# Fitting a nanobody to the edge of HPr, swap by swap

The surface this nanobody covers begins in a loop near the target's N terminus, runs along a strand and spreads onto a neighbouring helix. The target is a phosphotransferase system HPr family protein from Desulfomonile tiedjei.

Target sequence: MILNYELLETKLTVSNELGLHARVATMMVQAMQNYSSQVTLVKDGVEVDARSVLGLLLLAATPGCEITVRAYGPDSEQAIQEISRLIQNEEPEKG

Starting nanobody: EVQLVESGGGVVQPGGSLRLSCVASRITVSDHSMAWYRQTPGNQRDWLATILISDDTGYADSVKGRFTVSRDNAKNTVYLQMNSLRPEDTALYYCRDGVNGYWGQGTLVTVSS

Computed backbone of the complex, before any changes:
């Protein structure tokens, strides 16, 4: 394995009340447009691109489940922090 | 807030070995990737090694085959075993929690005859 950046990886619990549903998945894809790092989510051995709404929905990440987030690139720390905000916060109707 | 405390640095001759330790608090080292960096005066910190949640590891080309990262989850500690040390390995060595963006104070390694 040849790396030019630190690969970041963390376990996060989905605490959003409706899980990783269509609205959160869309928000995640939109948020990832602000970052250049490659970001994936892993659940039960399945790894999906954080920039793919269909991929995110196929994870079937319900409230209380645990996922692993992987990020690789120059802004990976900020990208992981944004993913954490989206999946651990209550309903995203807040401004 | 996360605290990382590095130790194990010292003076060693070329070809020698050292083991660095990084004791973490307020995070669980088995739930995050953890990394080692080093820095020489006037330069940016260089990534050296990462250990993933799965215990898979990755290394920069400059240290591959000579350095080994590992962890002891019971002690919440990450290690860097450094073998075949060279004068160019002289640096301040840092443990990093890249997920939360924290650095320790570093531990100094000096490789000289």
């Amino acid at each position: 394995m040849i790396l030019n950046y630190e690969l970041l990886e963390t376990k996060l619990t989905v605490s959003n009340e409706l899980g990783l549903h269509a609205r959160v998945a869309t928000m995640m894809v939109q948020a990832m447009q602000n970052y250049s790092s490659q970001v994936t989510l892993v659940k039960d051995g399945v790894e999906v691109d954080a920039r793919s709404v269909l991929g995110l929905l196929l994870l079937a990440a319900t409230p209380g489940c645990e996922i692993t987030v992987r990020a690789y690139g120059p802004d990976s720390e900020q990208a992981i922090q944004e993913i954490s905000r989206l999946i651990q916060n209550e309903e995203p109707e807040k401004g | 807030e996360v605290q990382l405390v590095e130790s194990g640095g010292g003076v060693v001759q070329p070809g020698g070995s050292l083991r660095l330790s990084c004791v973490a608090s307020r995070i669980t080292v088995s739930d995050h990737s953890m990394a080692w960096y080093r820095q020489t005066p006037g330069n940016q910190r260089d990534w050296l090694a990462t250990i993933l949640i799965s215990d898979d590891t990755g290394y920069a080309d400059s240290v591959k085959g000579r350095f080994t990262v590992s962890r002891d989850n019971a002690k919440n500690t990450v290690y860097l075993q450094m073998n075949s040390l060279r004068p160019e390995d002289t640096a301040l060595y840092y443990c990093r929690d890249g997920v939360n963006g924290y650095w320790g104070q570093g531990t100094l390694v000096t490789v000289s005859s």

Residues are numbered sequentially along each chain, without an antibody numbering scheme. The structures and binding effects here are all computed, so none should be taken as a laboratory result.

The nanobody's binding loops are CDR1, CDR2 and CDR3. At the start, CDR1 and CDR2 lie along the target's Leu7 to Lys11, framework residues meet its Leu3 and Glu6, and CDR3 reaches the helix. Each mutant is built on the current lead, the best design so far, and compared with it.

## Glycine 101 to tyrosine

Swapping glycine 101 to tyrosine is a predicted loss for binding. In CDR3, the glycine's backbone hydrogen-bonds to the target's Glu77. Tyrosine gives that up to touch and hydrogen-bond with Gln81, while the binder's Ser33 loses a bond to the target's Leu7 backbone. The new contacts apparently do not repay the old, and the starting design stays the lead.

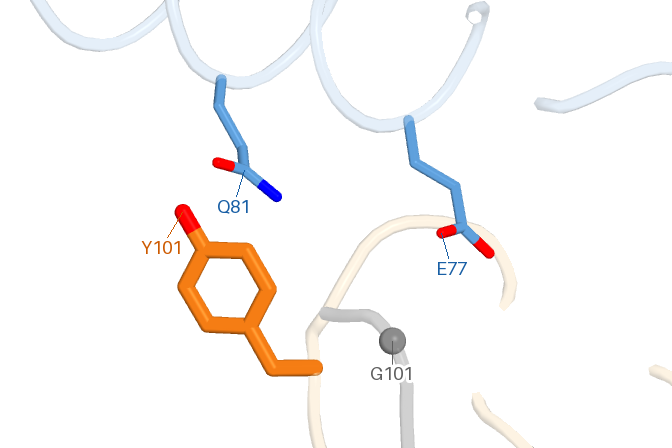
Glycine 101 to tyrosine near Glu77 and Gln81, with the old side chain gray, the new one orange and target residues blue. Throughout, dashed lines are the polar contacts of just the one model drawn; the text goes by what most predictions agree on, which may be fewer bonds.

## Serine 33 to asparagine

With serine 33 changed to asparagine, predicted binding is sharply reduced. This CDR1 serine rests against the target's Leu8 and Glu9 and hydrogen-bonds to the backbone of Leu7 and Glu9. The mutant has no reliable docked structure, perhaps because so close a fit leaves no room for a larger side chain. Serine stays.

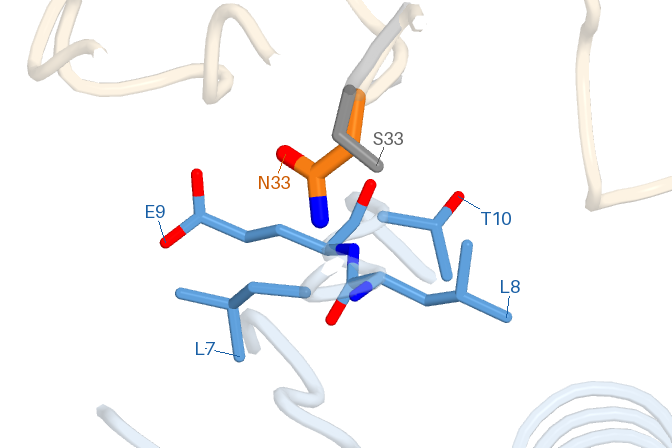
Serine 33 to asparagine, overlaid on the earlier pose, near the target's Leu7 to Thr10.

## Valine 99 to phenylalanine

The next swap is valine 99 to phenylalanine, and the modelled result is stronger binding. Valine in CDR3 touches the target's Thr10 and Ile80. The ring keeps both, extends to Leu12, Gln81 and Ser84, and comes with a backbone hydrogen bond to Gln81.

Filling this partly greasy space between strand and helix seems to outweigh losing the binder's Ser33 bond to Leu7 and its Arg96 salt bridge to Glu6. This mutant becomes the current lead.

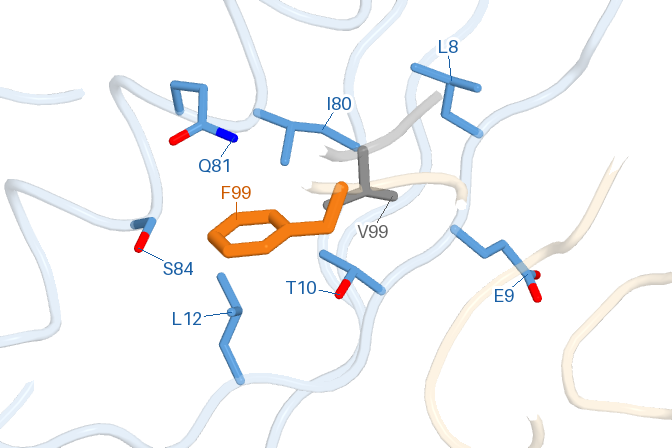
Valine 99 to phenylalanine among the target's Thr10, Leu12, Ile80, Gln81 and Ser84.

## Threonine 50 to histidine, isoleucine 53 to leucine, aspartate 55 to glycine

Together, threonine 50 to histidine, isoleucine 53 to leucine and aspartate 55 to glycine are predicted to leave the nanobody better able to bind. Within CDR2, threonine only grazes the target's Glu6 and Leu7, whereas histidine settles against both and hydrogen-bonds to the Leu7 backbone. Leu53 keeps isoleucine's contacts with Glu9 and Thr10, and position 55 makes no lasting contact either way.

Histidine shows the clearest change, but the credit belongs to the group. All three swaps enter the lead.

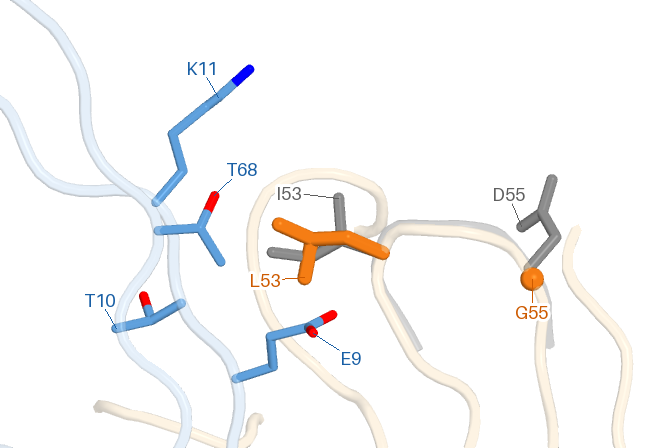
Isoleucine 53 to leucine and aspartate 55 to glycine, with the target's Glu9, Thr10, Lys11 and Thr68.

## Glycine 58 to aspartate

Once glycine 58 becomes aspartate, the binder's hold is expected to loosen. This CDR2 glycine just brushes the target's Leu3, and aspartate finds no stable partner. The binder's Trp47 also loses Leu3 and Tyr5, and its Ser33 loses Leu8, suggesting that the added side chain unsettles nearby packing. The swap is dropped.

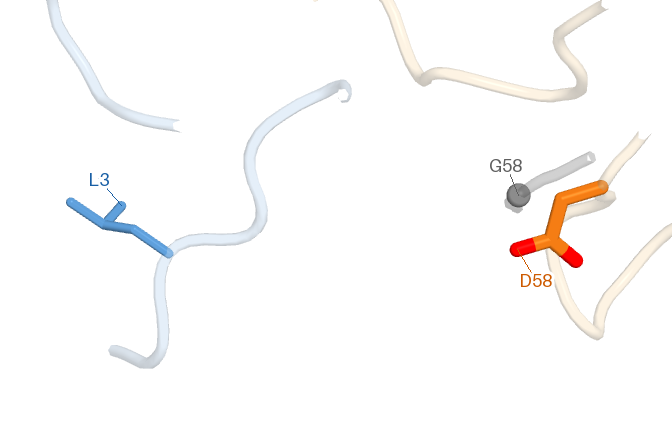
Glycine 58 to aspartate near the target's Leu3.

## Glycine 58 to tyrosine

Changing glycine 58 to tyrosine is a computed setback for binding. The ring makes no lasting contact with the target, while the binder's Trp47 parts from Tyr5 and its Phe99 from Ile80. Since tyrosine is neutral, charge alone is unlikely to be the problem here. The lead keeps glycine.

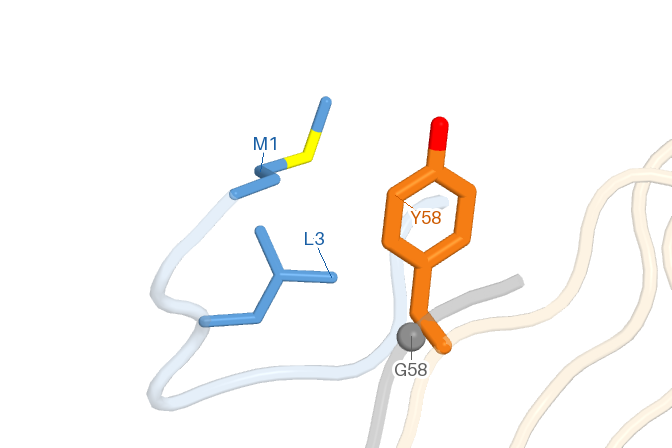
Glycine 58 to tyrosine near the target's Met1 and Leu3.

## Aspartate 31 to lysine, tyrosine 59 to threonine, phenylalanine 99 to methionine

With aspartate 31 to lysine, tyrosine 59 to threonine and phenylalanine 99 to methionine applied, modelled binding falls steeply. No convincing complex emerges. In the lead, Asp31 of CDR1 forms a salt bridge with the target's Lys11, so lysine would put like charges together. Methionine also removes the ring between strand and helix, while Tyr59 of CDR2 only skims the target's Leu3. The causes cannot be separated, and none of the swaps is kept.

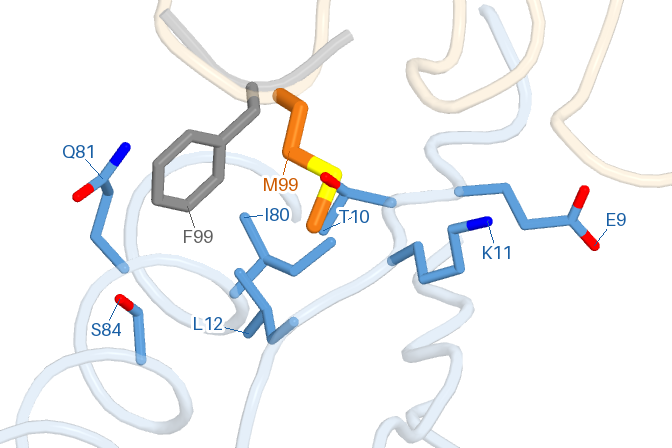
Phenylalanine 99 to methionine, overlaid on the earlier pose, near the target's Thr10, Leu12, Ile80, Gln81 and Ser84.

## Aspartate 31 to asparagine

The binder is changed by aspartate 31 to asparagine, with essentially no net effect on predicted binding. Asparagine preserves the backbone pairing and packing with the target's Lys11 and replaces the salt bridge with a hydrogen bond. A neutral polar partner appears to be enough, though the lead retains aspartate.

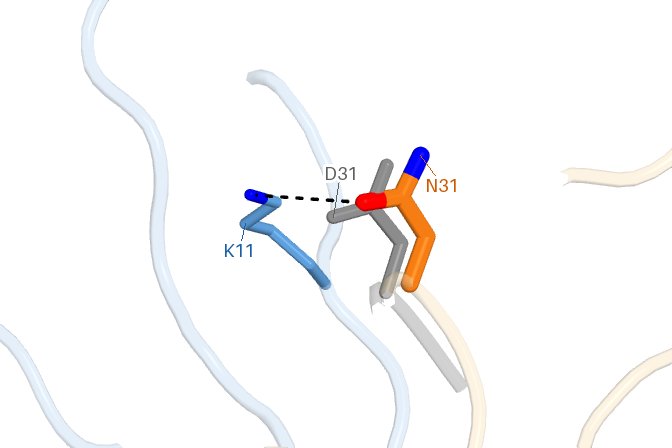
Aspartate 31 to asparagine beside the target's Lys11.

## Phenylalanine 99 to glutamine

The phenylalanine 99 to glutamine mutant is predicted to be much less able to bind. Glutamine touches only the target's Thr10, giving up Leu12 and the ring's contacts along the helix. A flexible, polar side chain is probably a poor filler for a space lined by leucine and isoleucine. Phenylalanine remains.

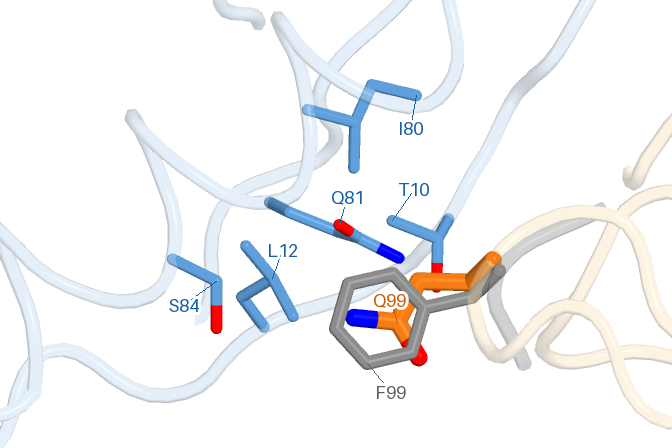
Phenylalanine 99 to glutamine, with the target's Thr10, Leu12, Ile80, Gln81 and Ser84.

## Leucine 52 to glutamate, leucine 53 to alanine, arginine 96 to leucine

Given leucine 52 to glutamate, leucine 53 to alanine and arginine 96 to leucine, the modelled grip weakens drastically. The mutant finds no dependable placement. In the lead, the CDR2 leucines cover the target's Leu7, Glu9 and Thr10, and Arg96 of CDR3 pairs with Glu77. The swaps bring an acid near Glu9, shrink a packing side chain and remove a salt bridge. Any could contribute, and all are discarded.

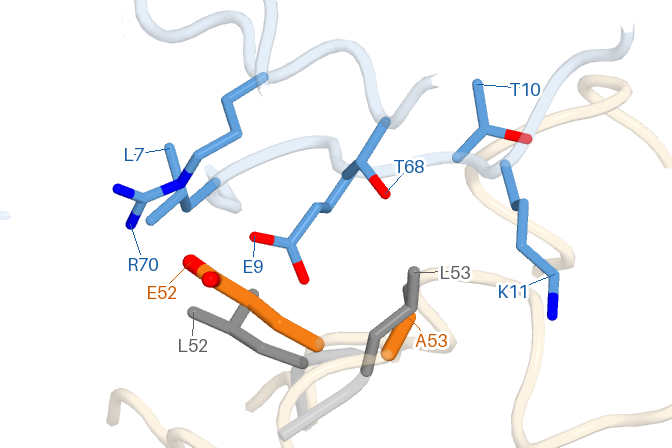
Leucine 52 to glutamate and leucine 53 to alanine, overlaid on the earlier pose, near the target's Leu7, Glu9, Thr10 and Lys11.

## Leucine 53 to arginine

Leucine 53 to arginine is a large predicted loss for binding. Leucine lies against the target's Glu9 and Thr10, with its backbone hydrogen-bonded to Glu9. Arginine might seem a natural partner for that glutamate, yet no credible complex results. Its length, or its charge so near the target's Lys11, may be responsible. The lead is unchanged.

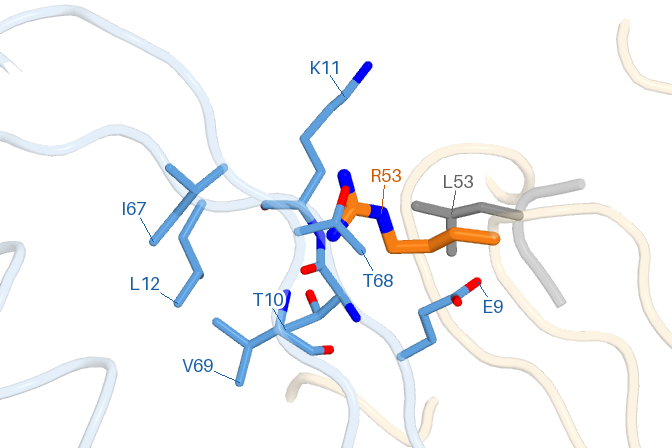
Leucine 53 to arginine, overlaid on the earlier pose, near the target's Glu9, Thr10, Lys11 and Thr68.

## Histidine 50 to threonine, glycine 55 to aspartate, phenylalanine 99 to leucine

With histidine 50 to threonine, glycine 55 to aspartate and phenylalanine 99 to leucine in place, binding is expected to be reduced. Thr50 touches the target's Glu6 but loses Leu7, and Asp55 has no steady partner. Leu99 retains Thr10 and the backbone bond to Gln81 but sheds the ring's other packing. The binder's Leu53 gains a contact with Thr68, apparently too little to offset the thinner coverage at positions 50 and 99. The current lead stands.

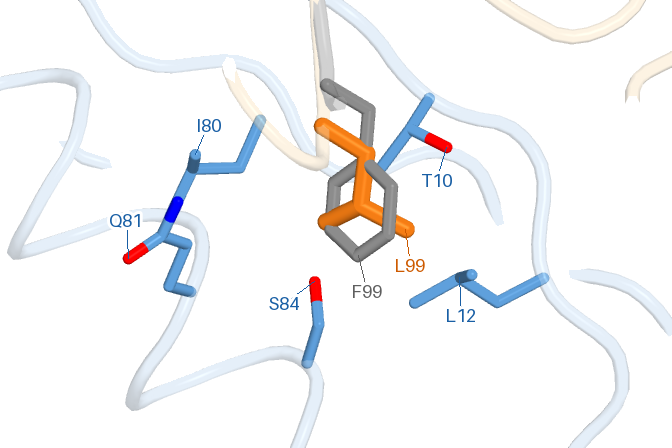
Phenylalanine 99 to leucine, with the target's Thr10, Leu12, Ile80, Gln81 and Ser84.

## Leucine 52 to tyrosine

Next comes leucine 52 to tyrosine, and what follows is a severe drop in predicted binding. Leucine fits against the target's Leu7 and Glu9, whereas the mutant cannot be docked with confidence. A long, rigid ring may crowd the strand, so leucine stays.

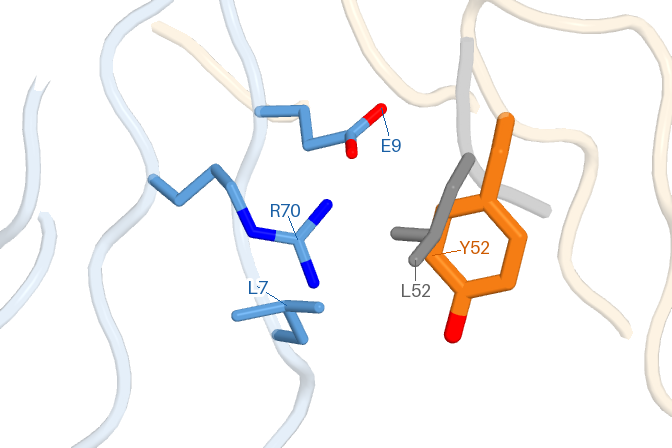
Leucine 52 to tyrosine near the target's Leu7, Glu9 and Arg70.

## Glycine 58 to phenylalanine

Swapping glycine 58 to phenylalanine is predicted to leave the nanobody less able to bind. The ring hardly touches the target's Leu3, and the binder's Trp47 again loses Tyr5. Aspartate, tyrosine and phenylalanine all break that contact, which suggests that Trp47 sits best with no side chain at 58. Glycine is kept.

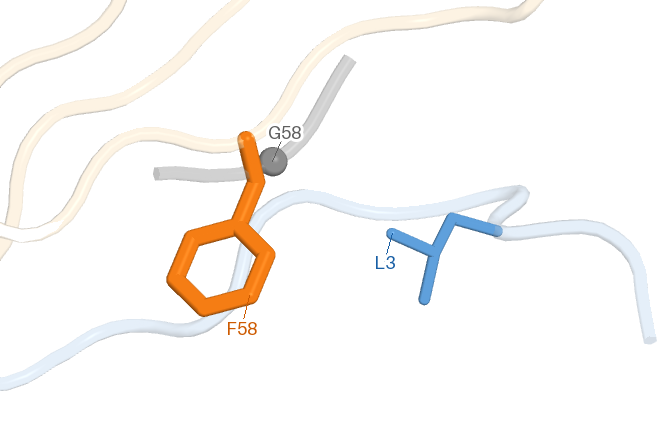
Glycine 58 to phenylalanine near the target's Leu3.

## Leucine 53 to tyrosine

If leucine 53 becomes tyrosine, the computed hold loosens greatly. No trustworthy arrangement replaces leucine's fit against the target's Glu9 and Thr10. Neutral tyrosine fares like charged arginine, pointing to size or shape as a shared difficulty. The swap is set aside.

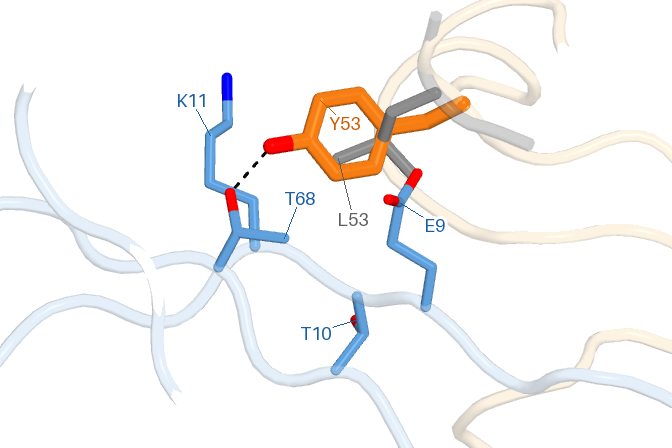
Leucine 53 to tyrosine near the target's Glu9, Thr10, Lys11 and Thr68.

## Serine 33 to threonine

Serine 33 to threonine carries a heavy predicted cost for binding. Threonine keeps the target's Leu8 and the hydrogen bonds to the Glu9 backbone, but loses the packing on Glu9 and the Leu7 bond that serine makes in the current lead. The binder's His50 also loses its bond to Leu7, and Trp47 leaves Tyr5. Even one extra methyl group seems to disturb the fit along the strand, so serine remains.

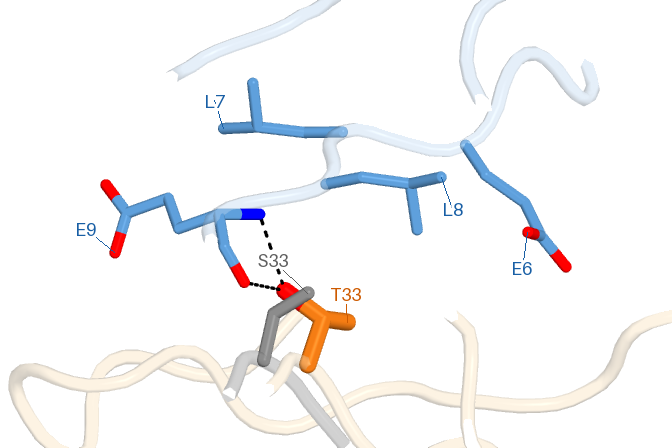
Serine 33 to threonine beside the target's Glu6 to Glu9.

## Leucine 52 to isoleucine, leucine 53 to lysine, arginine 96 to valine

With leucine 52 to isoleucine, leucine 53 to lysine and arginine 96 to valine applied, expected binding is greatly reduced. The docking is too uncertain to read contacts from. The swaps reshape the side chain on the target's Leu7, bring a long cation near Lys11 and remove the partner of Glu77. No single one can be blamed, and none is carried forward.

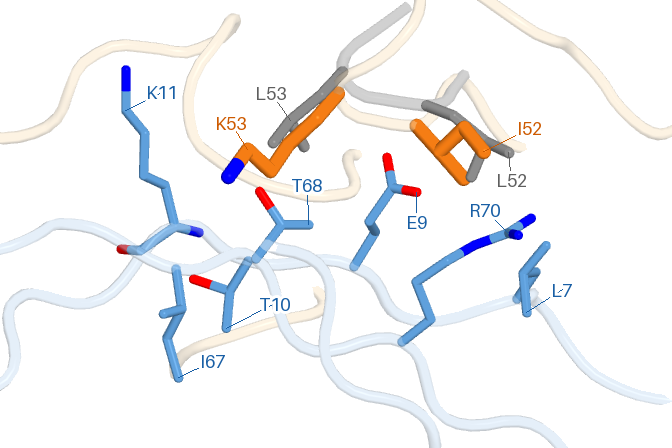
Leucine 52 to isoleucine and leucine 53 to lysine, overlaid on the earlier pose, near the target's Leu7, Glu9, Thr10 and Lys11.

## Threonine 57 to proline

The binder is changed by threonine 57 to proline, and predicted binding improves. Neither residue makes lasting contact with the target, so contacts do not explain the result. Proline restricts the backbone and might steady CDR2, but that is conjecture. This mutant becomes the current lead.

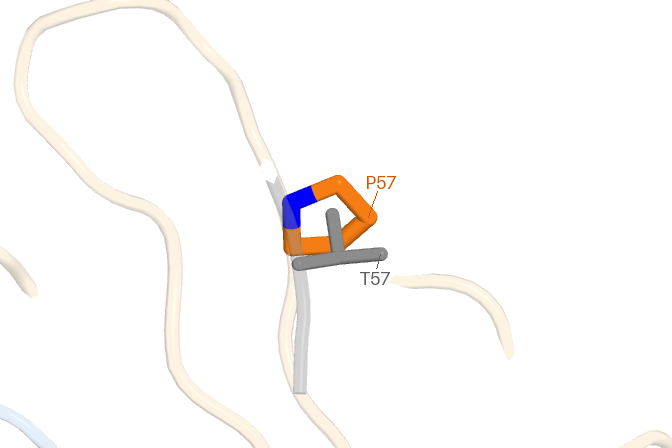
Threonine 57 to proline, with no target residue close enough to draw.

## Aspartate 31 to proline

The aspartate 31 to proline mutant is modelled as far less able to bind. In the lead, Asp31 hydrogen-bonds through its backbone to the target's Thr10 and Lys11, alongside its salt bridge. The mutant yields no reliable complex. Since asparagine manages without the charge, proline's rigid backbone and missing amide hydrogen are the likelier causes. Aspartate stays.

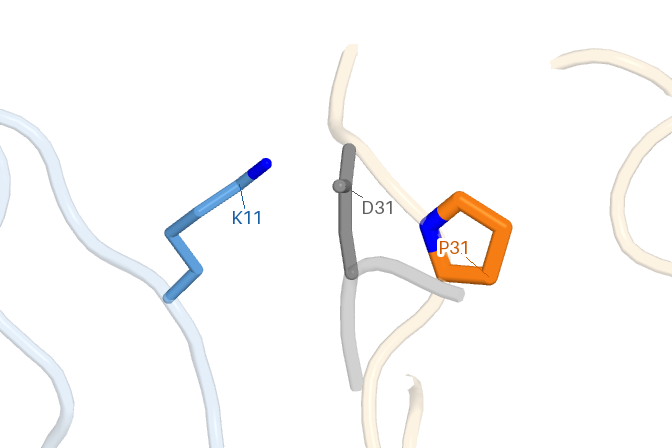
Aspartate 31 to proline, overlaid on the earlier pose, beside the target's Lys11.

## The resulting nanobody

The best design carries threonine 50 to histidine, isoleucine 53 to leucine, aspartate 55 to glycine, threonine 57 to proline and valine 99 to phenylalanine. It is predicted to bind far better than the starting nanobody, with moderate confidence in the modelled interface.

Final sequence: EVQLVESGGGVVQPGGSLRLSCVASRITVSDHSMAWYRQTPGNQRDWLAHILLSGDPGYADSVKGRFTVSRDNAKNTVYLQMNSLRPEDTALYYCRDGFNGYWGQGTLVTVSS

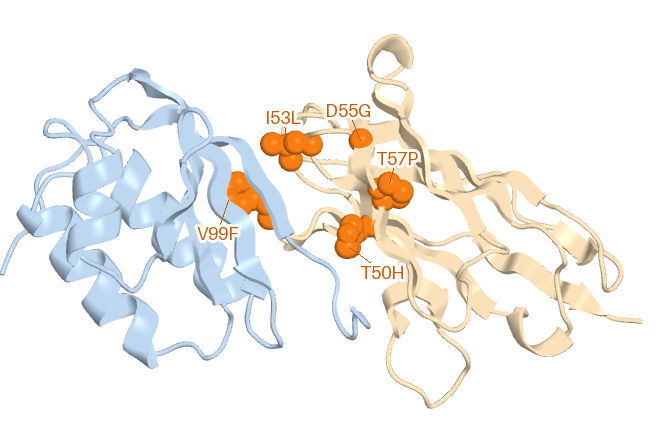
The final complex, with the target pale blue, the binder pale orange and side chains that differ from the start as orange spheres.

## What this target wants

The predictions favor a close fit along the target's Leu7 to Lys11. That means a small serine at binder position 33, aspartate or asparagine at 31 with its backbone free to pair, and medium aliphatic side chains at 52 and 53. Between strand and helix they favor an aromatic ring at 99, with phenylalanine reaching Leu12 and Ile80.

Around this core, the binder's Tyr37, Trp47 and His50 meet the target's N-terminal loop, and Arg96 pairs with Glu77, though none is tested alone. Proline at 57 is favored without steady contact.

The predictions argue against enlarging Ser33, tyrosine at 52 or 53, arginine at 53, proline at 31 and glutamine at 99. They also favor keeping glycine at 58 and 101, where each replacement tried gives up existing contacts.